Scientist: The target is an SseB protein C-terminal domain-containing protein from Pseudomonadaceae.

Target sequence: MSSTIHSTHYADSPDLALAALRHPTLEQALSSACAQLAVREAYLAALRDPAIGPQPRLLLAISGADVRGQRRLAALVAELLPDEVELDLIELADDNLSRAVRERCQAFYCA

Starting nanobody: EVQLVESGGGLVQAGGSLRLSCVASGITISSSILAWYRQPPGNERDWVATIIGGITDYADSVKGRFTVSRDNAKNTLYLQMNSLEPEDTATYYCWDYNNAIWGQGTLVTVSS

Colleague: All structures and binding outcomes here are computational estimates, not measurements.

Scientist: Numbering sequentially along each chain, what does T56A/W95Y/A100R do to the nanobody?

Colleague: It scores about level with the start, which remains the running best. The start has no reliable pose to compare against. In the mutant, A56 in CDR2 grazes target H23, while in CDR3, Y95 grazes target A19 and R100 rests against it. R100 also lies near target R104, so repulsion may offset any gain.

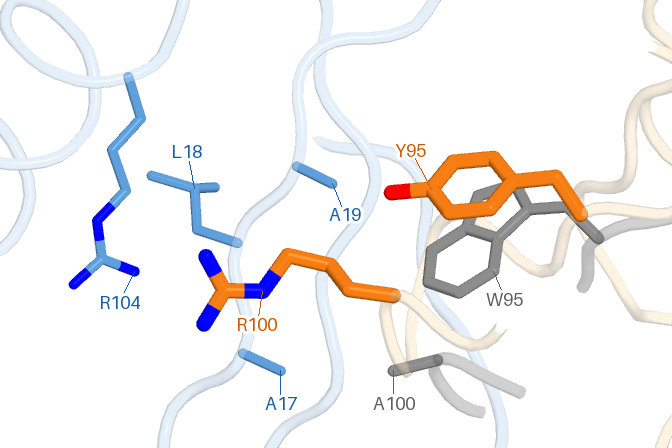
A100R and W95Y near target A19 and R104, with old side chains gray, new ones orange and target residues blue. Only one of the repeated predictions is pictured each time, with dashes for its possible hydrogen bonds; the text goes by what most predictions agree on, which may be fewer bonds.

Scientist: And W95L alone?

Colleague: Predicted binding is essentially unchanged, so the start stays. With either tryptophan or the smaller leucine, the nanobody's placement is too uncertain to read contacts from.

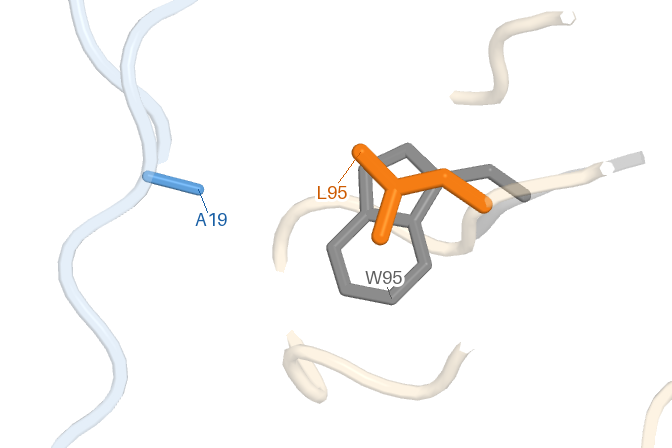
W95L beside target A19.

Scientist: What about S30D/I33L/I52F, across CDR1 and CDR2?

Colleague: It underperforms the start in silico and is dropped. The swaps add a charge, rearrange a branched side chain and introduce a ring, but neither design docks convincingly, so contacts cannot explain the decline.

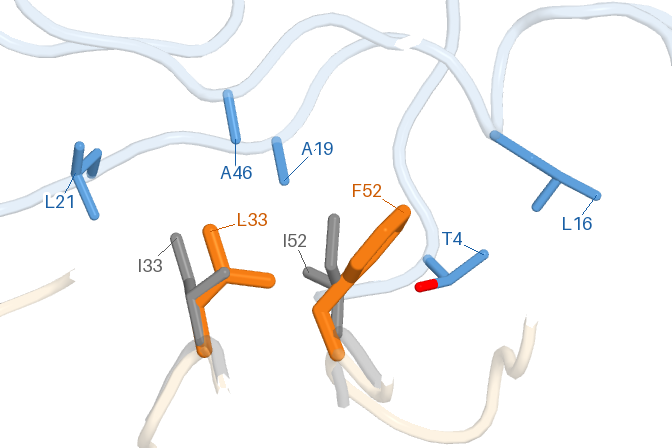
I52F and I33L near target L16, A19 and L21, with the old binder overlaid on the new pose.

Scientist: How does N98L in CDR3 fare?

Colleague: It is a better predicted binder and becomes the running best. A defined pose emerges, with L98 against target P56 and V85. Both are nonpolar loop residues, which plausibly suit leucine better than asparagine's polar amide.

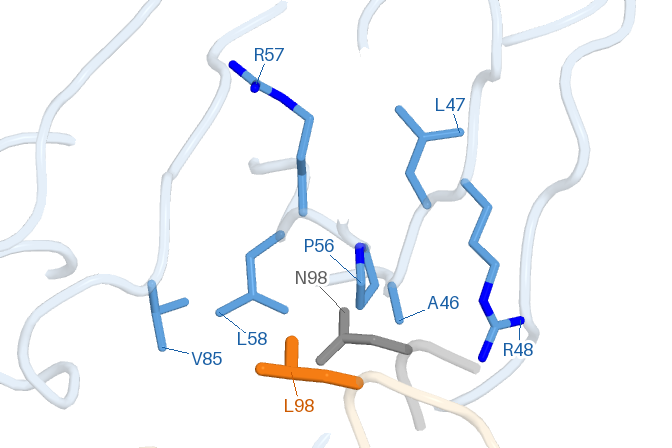
N98L among target R48, P56, L58 and V85.

Scientist: Building on that, what comes of I55K/W95L/A100L?

Colleague: It is predicted to boost binding greatly, and all three swaps join the running best. A100 had no steady partner, whereas L100 nestles against target A17, A46, L47, R48 and P56, and its backbone hydrogen-bonds to R48. L95 brushes target A19, where W95 made no lasting contact. In CDR2, K55 keeps the backbone bond to target H23 but loses isoleucine's packing.

Elsewhere, binder Y37 and Y97 gain hydrogen bonds to the backbone of target A20, while binder L98 leaves target P56. Leucine filling a largely nonpolar patch at position 100 is a tempting explanation, but that swap is not isolated.

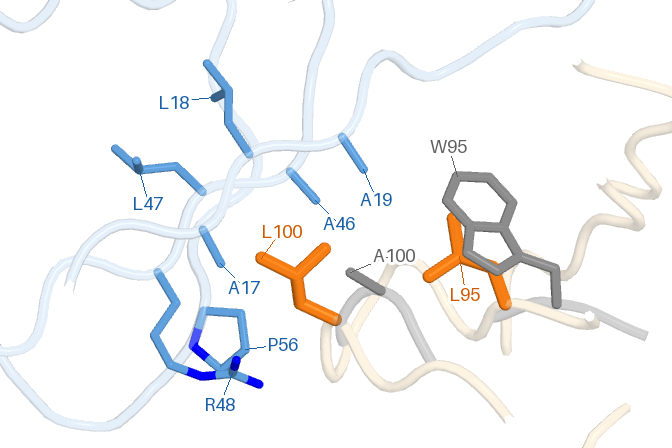
A100L and W95L with target A17, A19, A46, L47, R48 and P56.

Scientist: What happens with T50E/L98Y/L100G?

Colleague: It scores far below the running best and has no dependable pose. Binder T50 had touched target H23 and bonded to the backbone of R22, while L98 met target V85 and L100 covered the strand patch. Glycine removes that covering, and glutamate and tyrosine may fit poorly, so any of the three could contribute.

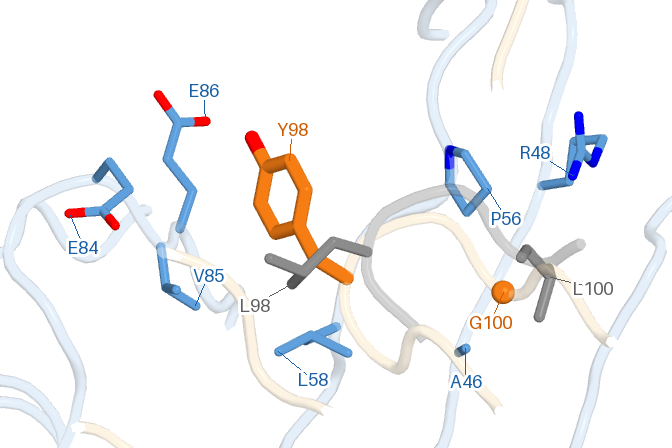
L100G and L98Y near target A46, R48, P56 and V85.

Scientist: And D57E/Y97G/I101L?

Colleague: This is a much poorer predicted binder, with no trustworthy placement. In CDR2, D57 had lain against target H23, P24 and T25, hydrogen-bonding to T25's side chain and backbone. In CDR3, Y97 had covered target A19, A20 and L21, while I101 only skimmed target R48. The longer acid may misalign those bonds, and glycine cannot replace a ring.

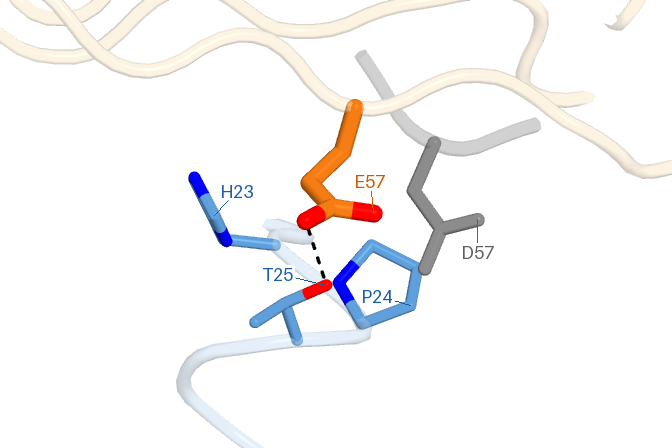
D57E beside target H23, P24 and T25.

Scientist: Suppose the mutant is S32K/L95W/L98N?

Colleague: It is predicted to destabilize the complex considerably. In a shifted pose, K32 in CDR1 reaches target Q55 and E84, where serine had no steady contact. N98 trades leucine's hold on target V85 for P56 and hydrogen bonds to R48, and W95 still grazes target A19. Meanwhile binder I33 leaves target P82, and framework Y37 and W47 lose their bonds to the backbone of target A20 and R22. The new contacts apparently do not compensate.

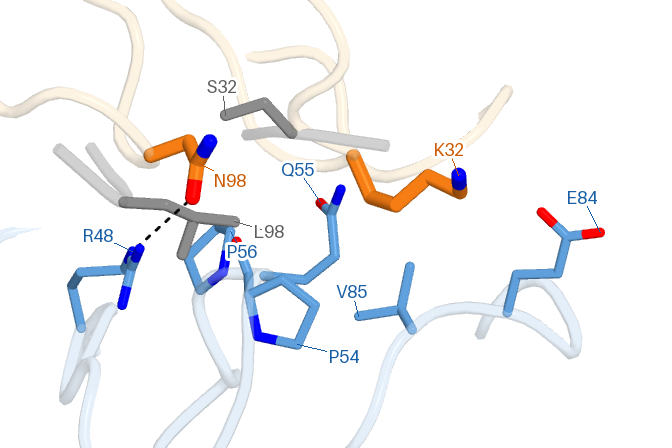
L98N and S32K near target R48, Q55, P56 and E84, with the old binder overlaid on the new pose.

Scientist: What does Y97E do by itself?

Colleague: It underperforms heavily in silico. Glutamate retains contact with target L21 but gives up tyrosine's packing against A19 and A20 and its bond to the A20 backbone. The same I33, Y37 and W47 contacts disappear from the binder, though S31 gains target E84. This single swap suggests that the nonpolar stretch suits an aromatic ring much better than a charge.

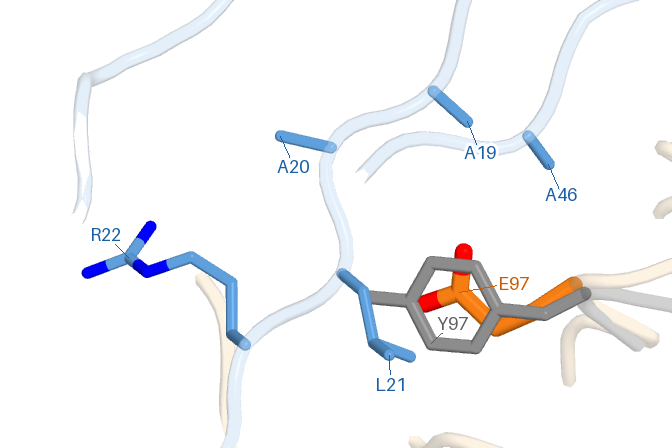
Y97E with target A19, A20 and L21.

Scientist: How about T56P/L95H/I101F?

Colleague: It is predicted to diminish binding sharply. Position 56 still skims target H23, but H95 and F101 lose light touches on target A19 and R48. Those binder I33, Y37 and W47 contacts go again. Since the replaced residues hardly met the target, the cause may be indirect, perhaps altered loop shape.

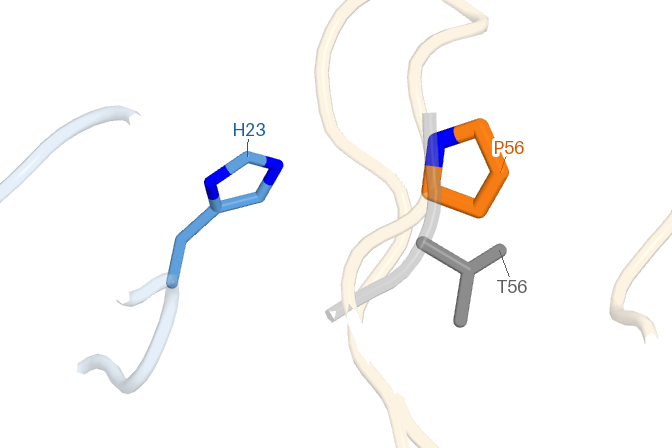
T56P beside target H23.

Scientist: Where does D57N/L95W/L98N land?

Colleague: It scores far below the running best, without a credible pose. Asparagine removes the charge from binder D57, which had bonded to target T25. The reversions remove the leucines that grazed target A19 and lay against V85. They also occur in the poor S32K mutant, so D57N cannot be singled out.

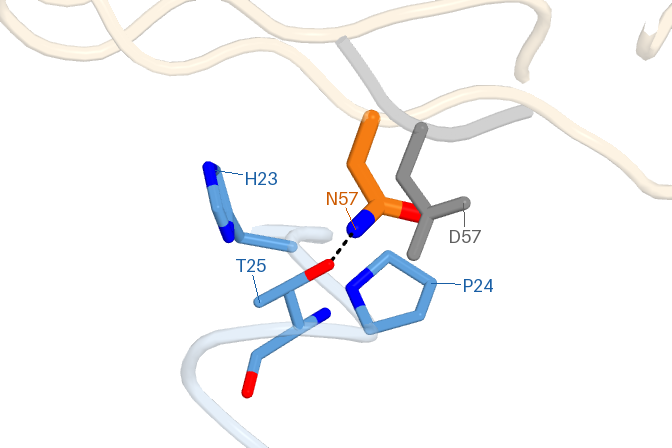
D57N beside target H23, P24 and T25.

Scientist: And I52V/Y97A/L98F?

Colleague: Predicted binding falls steeply, and the placement becomes uncertain. Valine shortens the CDR2 side chain that met target H23, alanine removes the ring over target A19 to L21, and phenylalanine adds bulk where leucine met target V85. Both gaps and crowding may be involved.

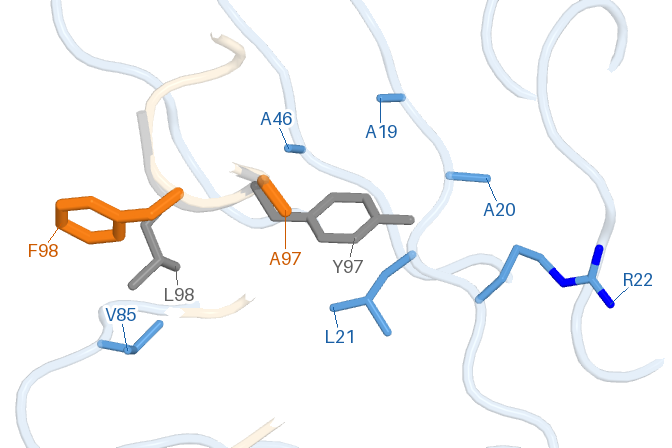
L98F and Y97A near target A19, A20, L21 and V85, with the mutant overlaid on the earlier pose.

Scientist: What of K55T/Y58F/L95M?

Colleague: It roughly ties in silico, so the running best stands. T55 leans on target H23 in place of lysine's backbone bond, neither ring at 58 steadily meets the target, and M95 grazes target A19 as leucine did. Binder Y37 loses its bond to target A20, so that bond seems dispensable here.

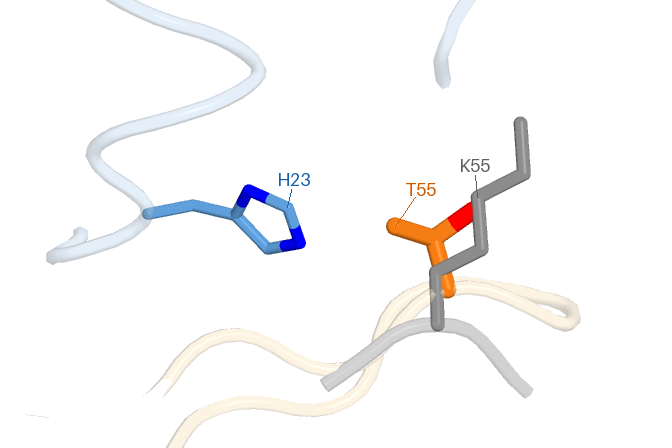
K55T beside target H23.

Scientist: What follows from Y97D/L98S/L100F, all in CDR3?

Colleague: The mutant is a far poorer predicted binder. The pose moves, and firm packing gives way to glancing contacts, D97 around target A19 and L21, and S98 around the target strands and P56. F100 holds none of leucine's contacts. Binder I33 and I52 find target L58 and L81, but this seems a weak substitute for CDR3's hydrophobic surface.

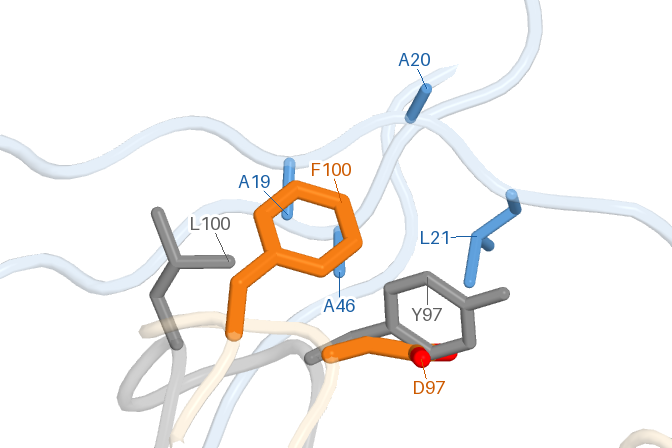
L100F and Y97D near target A19, L21 and A46, with the old binder overlaid on the new pose.

Scientist: How does I52R/L98V/L100E compare?

Colleague: It is predicted to destabilize the complex severely, and no reliable pose remains. Charges replace the hydrophobic side chains against target H23 and the patch around A46, while valine shortens the reach toward target V85. Burying glutamate would probably be costly even with target R48 nearby, though the effects cannot be separated.

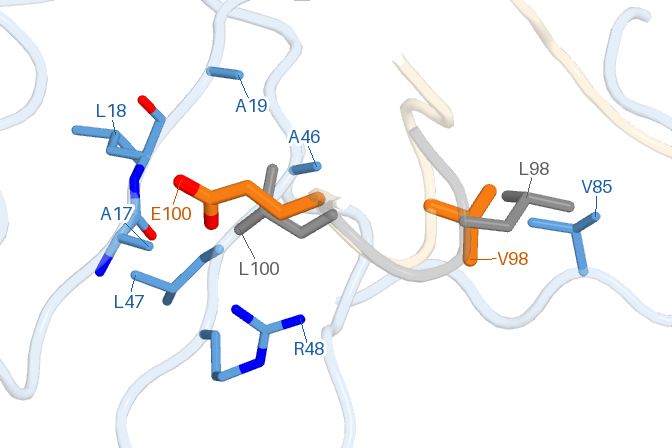
L100E and L98V near target A17, A46, R48 and V85, with the mutant overlaid on the earlier pose.

Scientist: And L98F on its own?

Colleague: It underperforms by a wide margin in silico. Phenylalanine still meets target V85, but binder N99 and L100 lose their backbone bonds to target R48, and L100 slips off target P56. The larger ring seems to displace its neighbours, so shape appears to matter as well as hydrophobicity.

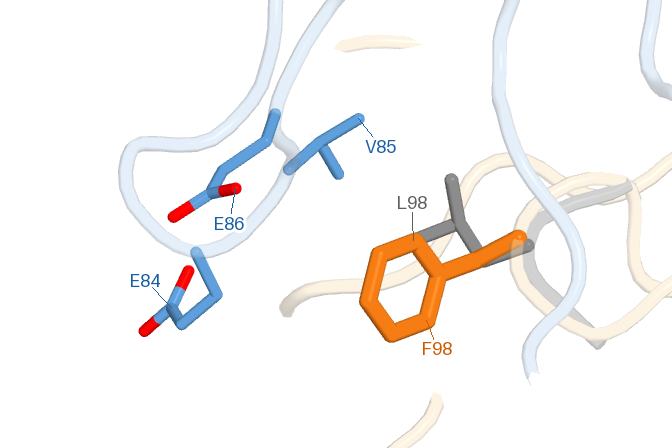
L98F beside target E84, V85 and E86.

Scientist: What about S31V/I52L/T56H?

Colleague: It outperforms the running best in silico and replaces it. In CDR2, L52 rests on target H23 as isoleucine did, and H56 grazes it as threonine did. In CDR1, V31 loses serine's faint touch on target P82, and framework W47 loses its bond to the backbone of target R22. These contacts do not explain the gain.

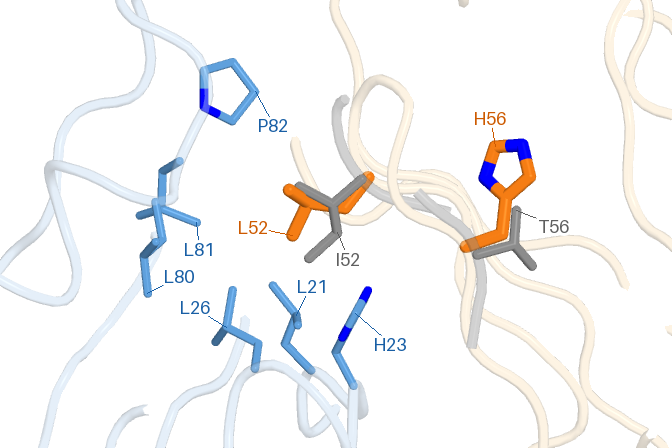
I52L and T56H near target L21, H23 and P82.

Scientist: Which design is best overall?

Colleague: That one, a far better predicted binder than the start, with a confidently modelled interface. It carries S31V/I52L/I55K/T56H/W95L/N98L/A100L.

Final sequence: EVQLVESGGGLVQAGGSLRLSCVASGITISVSILAWYRQPPGNERDWVATILGGKHDYADSVKGRFTVSRDNAKNTLYLQMNSLEPEDTATYYCLDYLNLIWGQGTLVTVSS

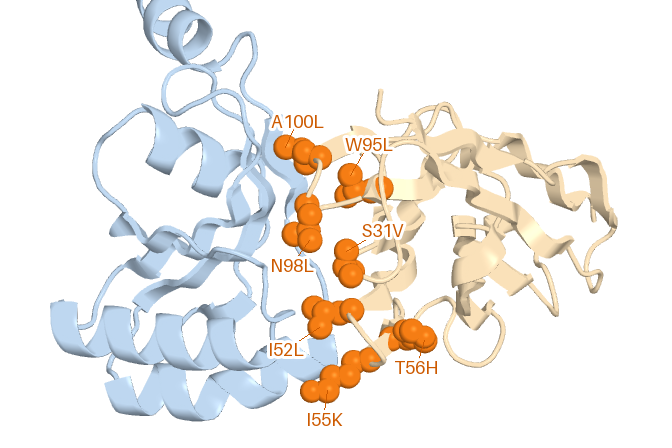
The final complex, with the target pale blue, the binder pale orange and side chains that differ from the start as orange spheres.

Scientist: So what does this target want from a binder?

Colleague: The predictions favor a closely fitted hydrophobic CDR3. That means tyrosine at 97, covering target A19 to L21 and bonding to the A20 backbone, leucine at 98 against target V85, and leucine at 100 on target A17, A46, L47, R48 and P56. The backbone of binder 99 and 100 should stay within bonding reach of target R48.

Around target R22 to T25, the favored design uses T50, D57 and the backbone of K55 for hydrogen bonds, with W47 and an aliphatic residue at 52 for packing. Binder I33 adds contact with target L21 and P82. None of these is tested by a single swap, so their requirements are less certain.

The predictions argue most directly against glutamate at 97 and phenylalanine or asparagine at 98. Combined swaps also caution against shrinking 97, altering D57, or putting glycine, glutamate or phenylalanine at 100.